# Fitting a nanobody to a thioredoxin domain-containing protein

How do you grip a surface where greasy side chains sit among charged ones? Covering hydrocarbon is usually favorable, but stripping water from a charge is costly unless a polar partner takes its place. This site, on a thioredoxin domain-containing protein from Prymnesium polylepis, poses that problem across a helical stretch and neighboring strands.

Target sequence: MPSDYQAGANVLDLLDVVRWNAGNTIHRPHSSRVVEVVSAAGLEKLLAQNRLVLVAFTTRWCSRCLTLSAEFDAASALLAAANPPVVLGSVNIDDPLNRQLTTRFAILSFPVGKIFHRGRFVGDFMGGSEAHEIVAEMLTIRDDLQLAETIEFREKDEL

Starting nanobody: QVQLQESGGGLVQPGGSLRLSCAASGSTSSIAVMGWYRQVPGKERELVATILSGGLTDFADSARGRFTISRGNAKNTVYLQMNNLKPEDTAVYYCWSLQRGLSRAETWGQGTQVTVSS

In silico complex, binder last:
Amino acid sequence: MPSDYQAGANVLDLLDVVRWNAGNTIHRPHSSRVVEVVSAAGLEKLLAQNRLVLVAFTTRWCSRCLTLSAEFDAASALLAAANPPVVLGSVNIDDPLNRQLTTRFAILSFPVGKIFHRGRFVGDFMGGSEAHEIVAEMLTIRDDLQLAETIEFREKDEL
Amino acid sequence: QVQLQESGGGLVQPGGSLRLSCAASGSTSSIAVMGWYRQVPGKERELVATILSGGLTDFADSARGRFTISRGNAKNTVYLQMNNLKPEDTAVYYCWSLQRGLSRAETWGQGTQVTVSS
Repeated sequence: MPSDYQAGANVLDLLDVVRWNAGNTIHRPHSSRVVEVVSAAGLEKLLAQNRLVLVAFTTRWCSRCLTLSAEFDAASALLAAANPPVVLGSVNIDDPLNRQLTTRFAILSFPVGKIFHRGRFVGDFMGGSEAHEIVAEMLTIRDDLQLAETIEFREKDEL
Repeated sequence: QVQLQESGGGLVQPGGSLRLSCAASGSTSSIAVMGWYRQVPGKERELVATILSGGLTDFADSARGRFTISRGNAKNTVYLQMNNLKPEDTAVYYCWSLQRGLSRAETWGQGTQVTVSS
């Protein structure tokens, strides 16, 4: 399928759309850099591998979640290209392997964005929901966190 | 220029609670980070909690779960709520702030004493 994959990308995209509509397979545009989280262990891996992560928690019965998904796709490419990058992840709680995460993070409504820095939860995303708003807010947060880290590092060096 | 005014320190019994306040004035719109440090005499100053202008928070391990940090309605006042206080929390608590931009100006408050003893 490697050679046919390049020629048949539209067929594979259609198959992915069908699996997404079945609720356990998630399809995103090829330009998207959103990391789809499929288990609690997958979330831990994402957070361990990336310094700053915004994770959207969603469910398929939520119309605002569908709108946000498109905005995340668009924002993710811009944020992944940033230096240092910001990674966007998505957790669909309809998947049984993800359901325990709603209790762990006290999630009461959807969608909700949660921000993680150096593997720790640091707060909810409170910016606007359009891609350019998501990008702008996350880059501001990135810069502020870098500034705070600079002071933390300076204190250690004084020892 | 930013100025910081702390309040809320005092004497409390172990297991008690205190709420520290820090009011910022001056050029506050450029503040990126505010927070609290503490210092025990003879020891280095240590970070306790931070809050970004956007409301994100982080805590030292010794404070996590017992302390919360929040911002007032006008966003120029920061609170440190300290619960289940222990004798080892005894220190001078300093509010601090850090501005964005090339200056990256850092401002400290005068300090407020917190004493936890029976």

Numbering runs sequentially along each chain, without an antibody scheme. The structures and the effect of each replacement are inferred from computer predictions, not measured.

In the starting model, the nanobody's binding loops, CDR1, CDR2 and CDR3, all meet the helical stretch, and CDR2 also reaches the strands. Each variant is made from the running best and compared with it.

## Arginine 104 to phenylalanine

Q: The binder's Arg104, in CDR3, rests against target Leu147. Does predicted binding rise with phenylalanine here?

A: No, it falls, and the starting design stays. The variant cannot be placed reliably, so contacts offer no explanation.

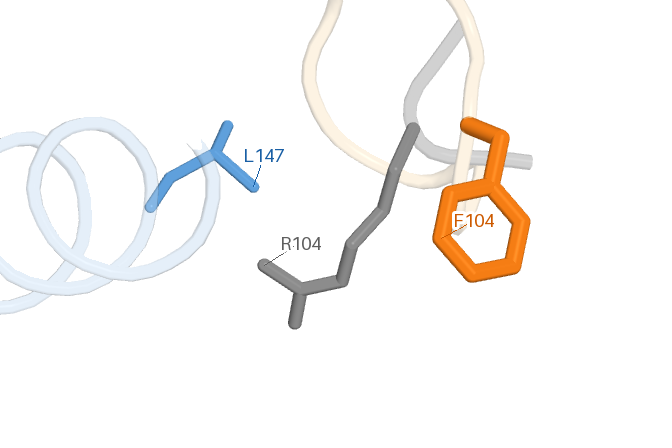
Arginine 104 to phenylalanine, overlaid on the earlier pose, with the old side chain gray, the new one orange and target Leu147 blue. These views use one predicted model apiece and draw its polar contacts as dashes; a bond that most other predictions lack is treated as absent in the text.

## Alanine 32 to glutamine

Q: In CDR1, Ala32 sits against target Asp144. Is glutamine a neutral replacement?

A: No, it is predicted to be very detrimental, leaving the binding arrangement uncertain. There may be little room for a longer side chain.

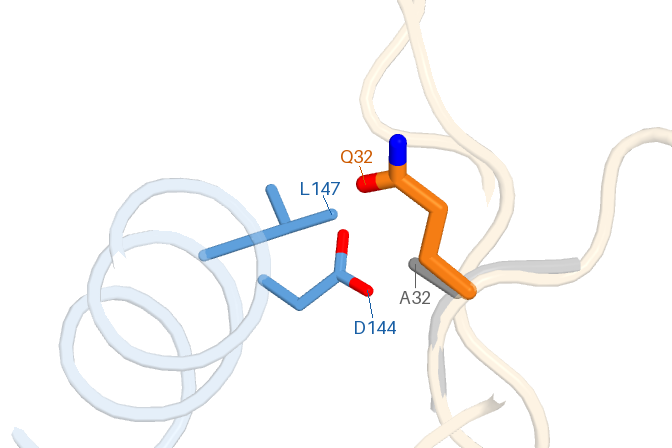
Alanine 32 to glutamine, overlaid on the earlier pose beside target Asp144 and Leu147.

## Valine 33 to glycine

Q: Val33 of CDR1 only grazes target Asp144 and Ala148. With glycine, is predicted binding preserved, improved or reduced?

A: Greatly reduced, and no trustworthy complex emerges. Valine may support the loop's shape in a way flexible glycine cannot.

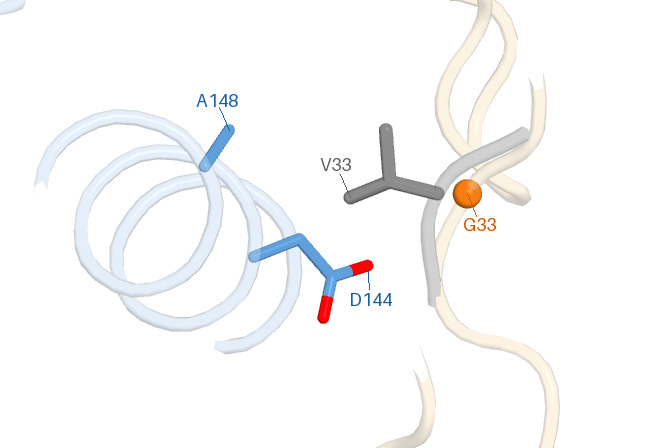
Valine 33 to glycine, overlaid on the earlier pose near target Asp144 and Ala148.

## Leucine 56 to valine

Q: Leu56 of CDR2 lies against target Ile115, Val122, Gly123 and Ile141. Does predicted binding rise with valine?

A: Yes, it rises, and this variant becomes the running best. Val56 leaves Gly123 but keeps the other partners. A shorter hydrophobic side chain probably fits this patch between strands and helix more comfortably.

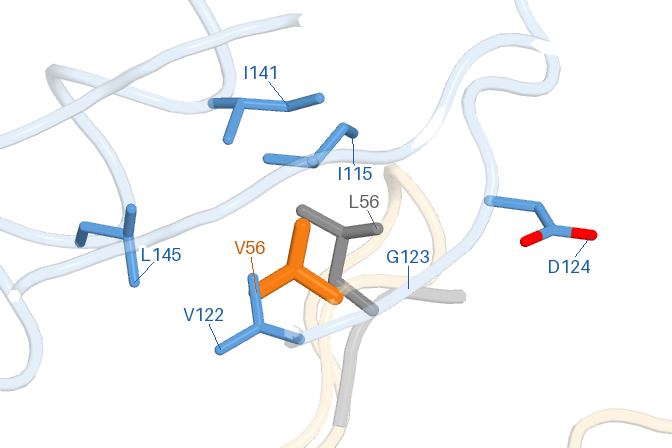
Leucine 56 to valine, with target Ile115, Val122, Gly123 and Ile141.

## Leucine 52 to tyrosine

Q: Leu52, in CDR2, leans on the target helix at Asp144 and Leu145. Is tyrosine neutral for binding?

A: No, predicted binding suffers badly, and the nanobody's placement is unclear. The ring may be too bulky.

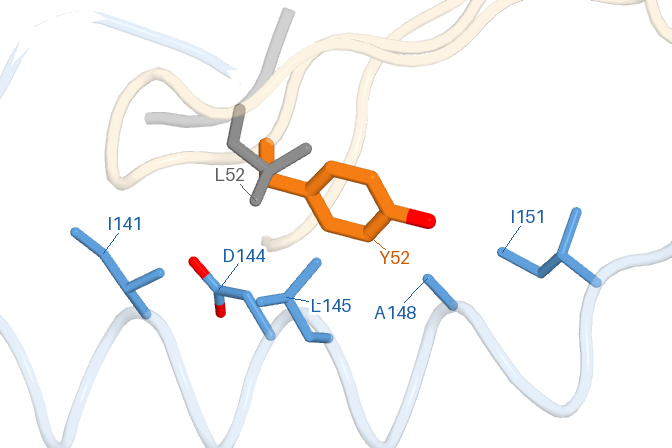
Leucine 52 to tyrosine, with target Ile141, Asp144 and Leu145.

## Valine 33 to arginine

Q: The binder's Val33 lightly brushes target Asp144 and Ala148. Does arginine preserve, improve or reduce predicted binding?

A: It reduces it sharply, with no dependable model of the complex. Despite the nearby acid, this position seems to need valine's compact shape more than a positive charge.

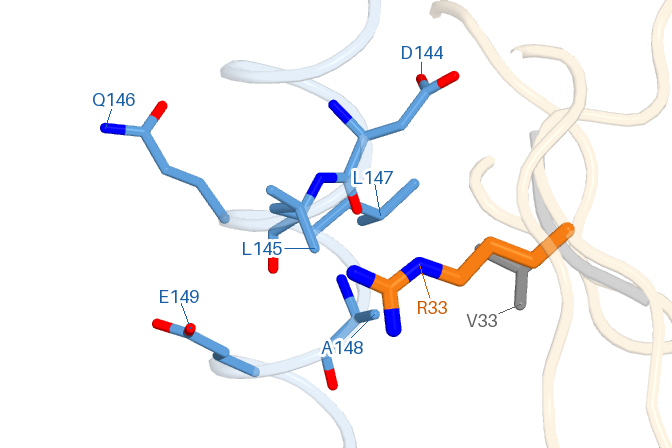
Valine 33 to arginine, overlaid on the earlier pose near target Asp144 and Ala148.

## Aspartate 58 to tryptophan

Q: Asp58 of CDR2 forms a salt bridge, a pairing of opposite charges, with target Arg120. Does predicted binding rise with tryptophan?

A: No, it stays about flat, so aspartate remains. Trp58 trades the bridge for packing and a hydrogen bond with target Glu152, while binder Tyr37 gains hydrogen bonds to target Arg154 and Glu155. The gains may offset the loss.

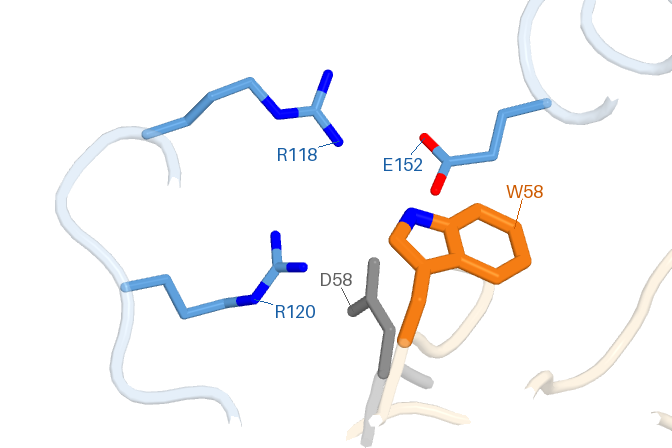
Aspartate 58 to tryptophan, with target Arg118, Arg120 and Glu152.

## Leucine 52 to phenylalanine

Q: The binder's Leu52 contacts target Asp144 and Leu145. Is phenylalanine a neutral change?

A: No, the prediction is far worse and the pose unresolved. Phenylalanine lacks tyrosine's hydroxyl, so their shared ring is the likelier problem.

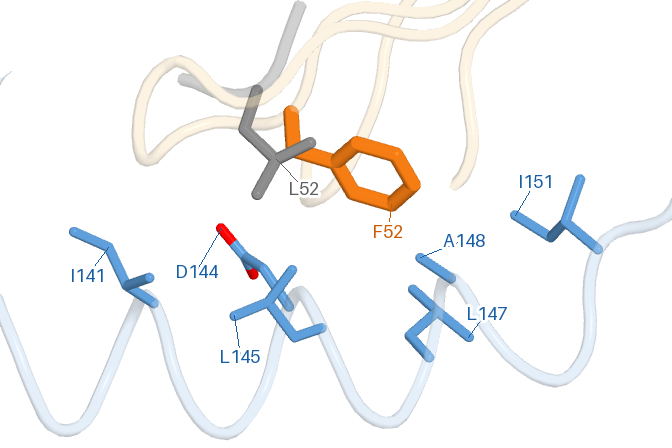
Leucine 52 to phenylalanine, with target Asp144, Leu145 and Ala148.

## Threonine 57 to isoleucine

Q: Thr57 of CDR2 hydrogen-bonds to the backbone of target Val122 through both its own backbone and its side chain. With isoleucine, is predicted binding preserved, improved or reduced?

A: Much reduced, without a reliable placement. Isoleucine branches like threonine but has no hydroxyl, which suggests that the side-chain hydrogen bond matters.

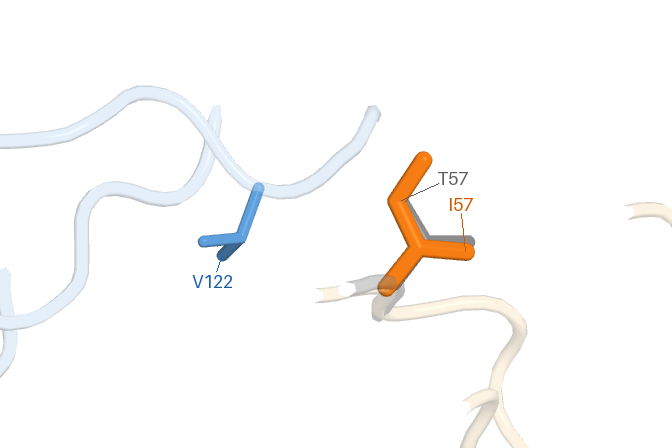
Threonine 57 to isoleucine, with target Val122.

## Alanine 32 to asparagine

Q: The binder's Ala32 touches target Asp144. Does predicted binding rise with asparagine?

A: No, it falls steeply, and the complex is poorly defined. Though shorter than glutamine, asparagine may still crowd a spot suited to a methyl group.

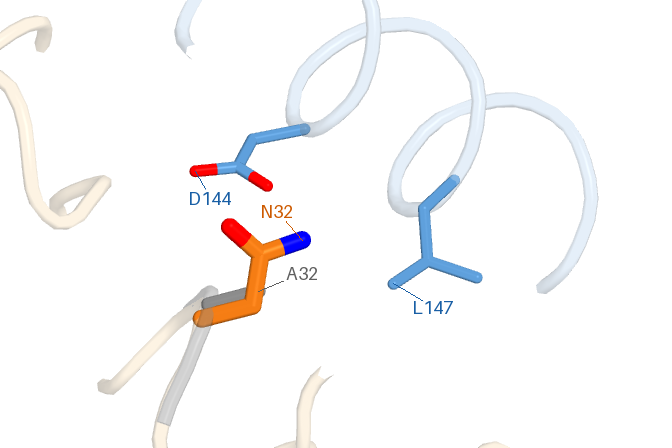
Alanine 32 to asparagine, overlaid on the earlier pose beside target Asp144 and Leu147.

## Aspartate 58 to valine

Q: The binder's Asp58 pairs with target Arg120. Is valine neutral here?

A: No, it is computed to be strongly detrimental, with no settled pose. Valine cannot make the salt bridge and presumably finds none of tryptophan's compensating contacts.

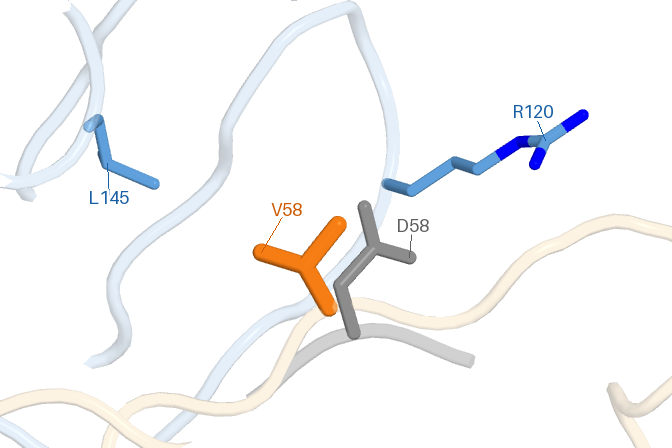
Aspartate 58 to valine, with target Arg120 and Leu145.

## Leucine 98 to alanine

Q: Leu98 of CDR3 presses against target Leu147 and Ile151. Does alanine preserve, improve or reduce predicted binding?

A: It improves it greatly, giving a new running best. Ala98 keeps only Leu147, and the nanobody shifts. Its Val33 settles against target Asp144 and Ala148, and its Leu47 meets target Glu152.

Binder Ser53 loses a hydrogen bond to target Asp144, while binder Val56 and Arg104 leave target Ile115 and Leu147, respectively. Trimming the side chain apparently allows a better overall fit along the helix, even at that price.

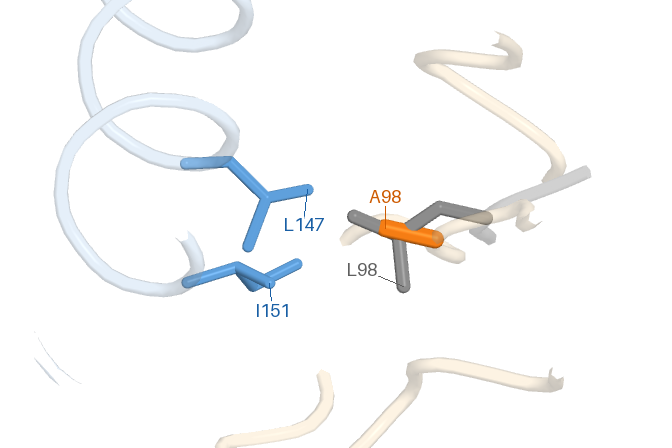
Leucine 98 to alanine, with target Leu147 and Ile151.

## Alanine 98 to tryptophan

Q: The binder's Ala98 now touches target Leu147. Does predicted binding rise with tryptophan?

A: No, it drops a long way, and the placement becomes doubtful. Together with the leucine result, this suggests that space here is tight.

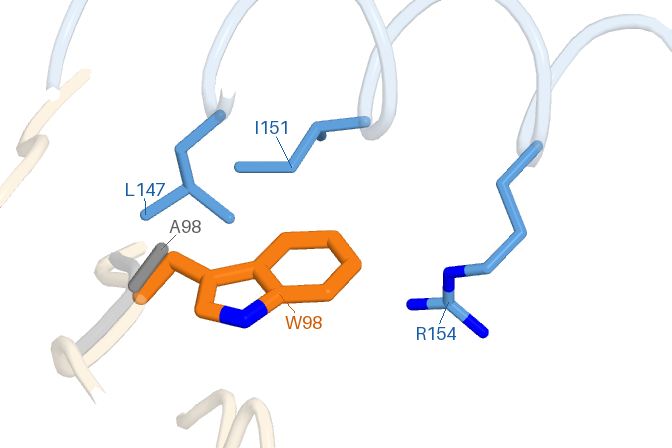
Alanine 98 to tryptophan, with target Leu147, Ile151 and Arg154.

## Aspartate 58 to tyrosine

Q: In the shifted pose, binder Asp58 rests on target Val122. Is tyrosine a neutral replacement?

A: No, predicted binding is far weaker, with no dependable contacts to explain why. Tryptophan is tolerated before the shift, so ring size alone is an incomplete answer.

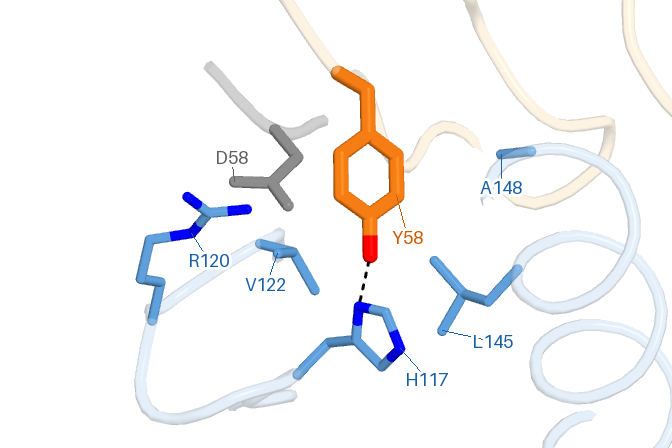
Aspartate 58 to tyrosine, with target His117, Arg120 and Val122.

## Arginine 100 to leucine

Q: Arg100 of CDR3 makes a salt bridge with target Asp144. With leucine, is predicted binding preserved, improved or reduced?

A: Heavily reduced, and no convincing arrangement appears. Leucine probably leaves the partly covered Asp144 without a charged partner.

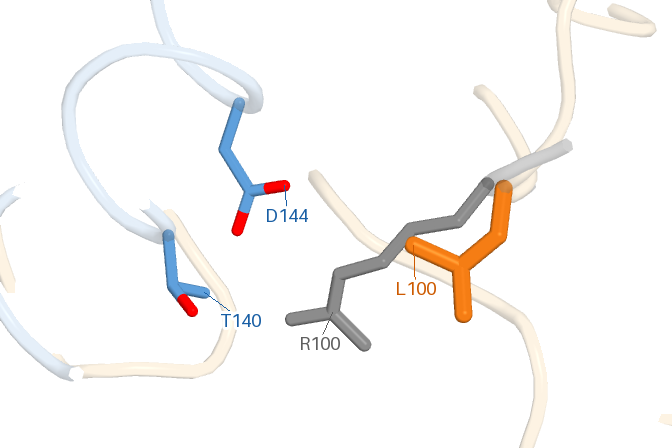
Arginine 100 to leucine, overlaid on the earlier pose near target Thr140 and Asp144.

## Valine 56 to serine

Q: The binder's Val56 nestles against target Val122 and Ile141. Does predicted binding rise with serine?

A: No, it falls sharply, leaving the pose uncertain. Small, polar serine likely covers this greasy patch poorly, so shrinking the side chain helps only up to a point.

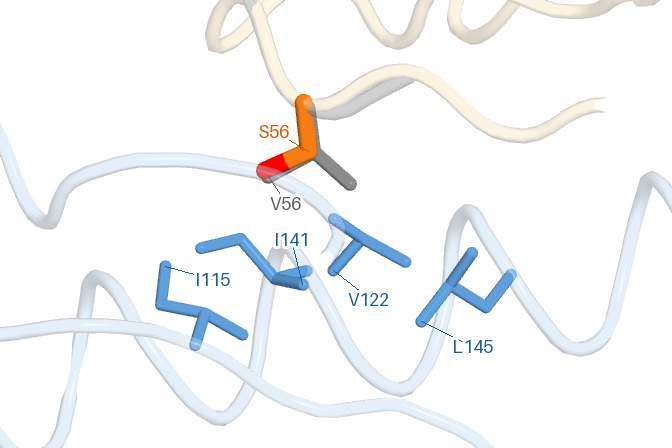
Valine 56 to serine, overlaid on the earlier pose near target Val122 and Ile141.

## Aspartate 58 to glutamate

Q: The binder's Asp58 lies against target Val122. Is glutamate, one carbon longer, a neutral change?

A: No, it is predicted to be beneficial, and the variant becomes the running best. Glu58 keeps Val122, touches and hydrogen-bonds to target His117, and forms a salt bridge with target Arg118. The extra reach plausibly brings the same charge to better partners.

Elsewhere, binder Tyr37 gains a hydrogen bond to the backbone of target Glu152, and binder Arg104 pairs with target Glu158.

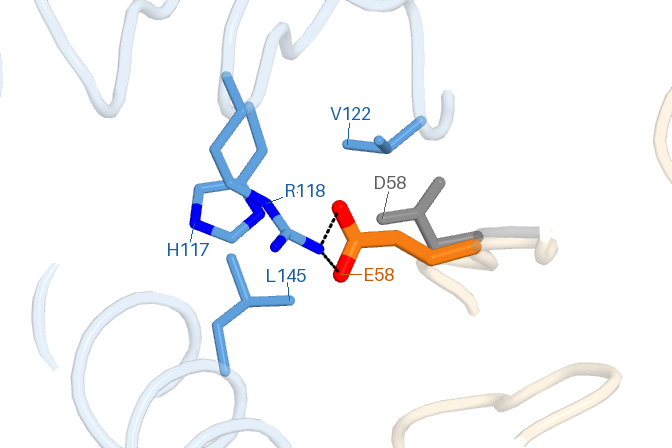
Aspartate 58 to glutamate, with target His117, Arg118 and Val122.

## Serine 103 to arginine

Q: Ser103 of CDR3 just skims target Arg154. Does arginine preserve, improve or reduce predicted binding?

A: It roughly preserves it, and serine stays. Arg103 finds no consistent target partner and may simply face the solvent.

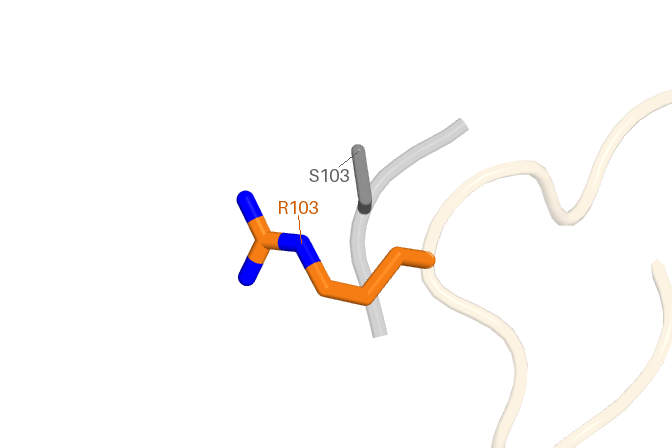
Serine 103 to arginine, with no target residue near enough to draw.

## What this target wants

The overall best design carries leucine 56 to valine, aspartate 58 to glutamate and leucine 98 to alanine. Its interface is modelled with confidence, and its predicted binding is far better than the starting nanobody's.

Final sequence: QVQLQESGGGLVQPGGSLRLSCAASGSTSSIAVMGWYRQVPGKERELVATILSGGVTEFADSARGRFTISRGNAKNTVYLQMNNLKPEDTAVYYCWSAQRGLSRAETWGQGTQVTVSS

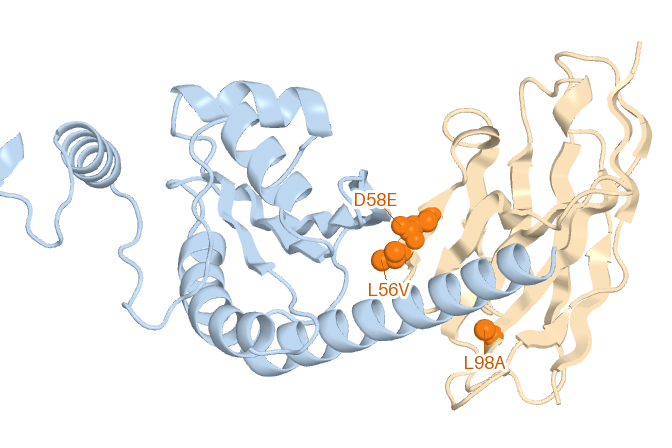
The final complex, with the target pale blue, the binder pale orange and the changed side chains as orange spheres.

Along the target helix, the predictions favor compact binder side chains: alanine at 32 and 98, valine at 33 and leucine at 52. They also favor keeping Arg100 as the partner for target Asp144.

Toward the strands, they favor a short hydrophobic residue at binder position 56, threonine at 57 to hydrogen-bond with the backbone of target Val122, and glutamate at 58 to reach target His117 and Arg118.

On the binder, the predictions argue against larger residues at 32 and 98, aromatic rings at 52, glycine or arginine at 33, serine at 56, and valine or tyrosine at 58. They also discourage hydrophobic swaps at Thr57, Arg100 and Arg104. This surface appears to reward modest side chains that fit closely, with polar partners placed where its charges and backbone need them.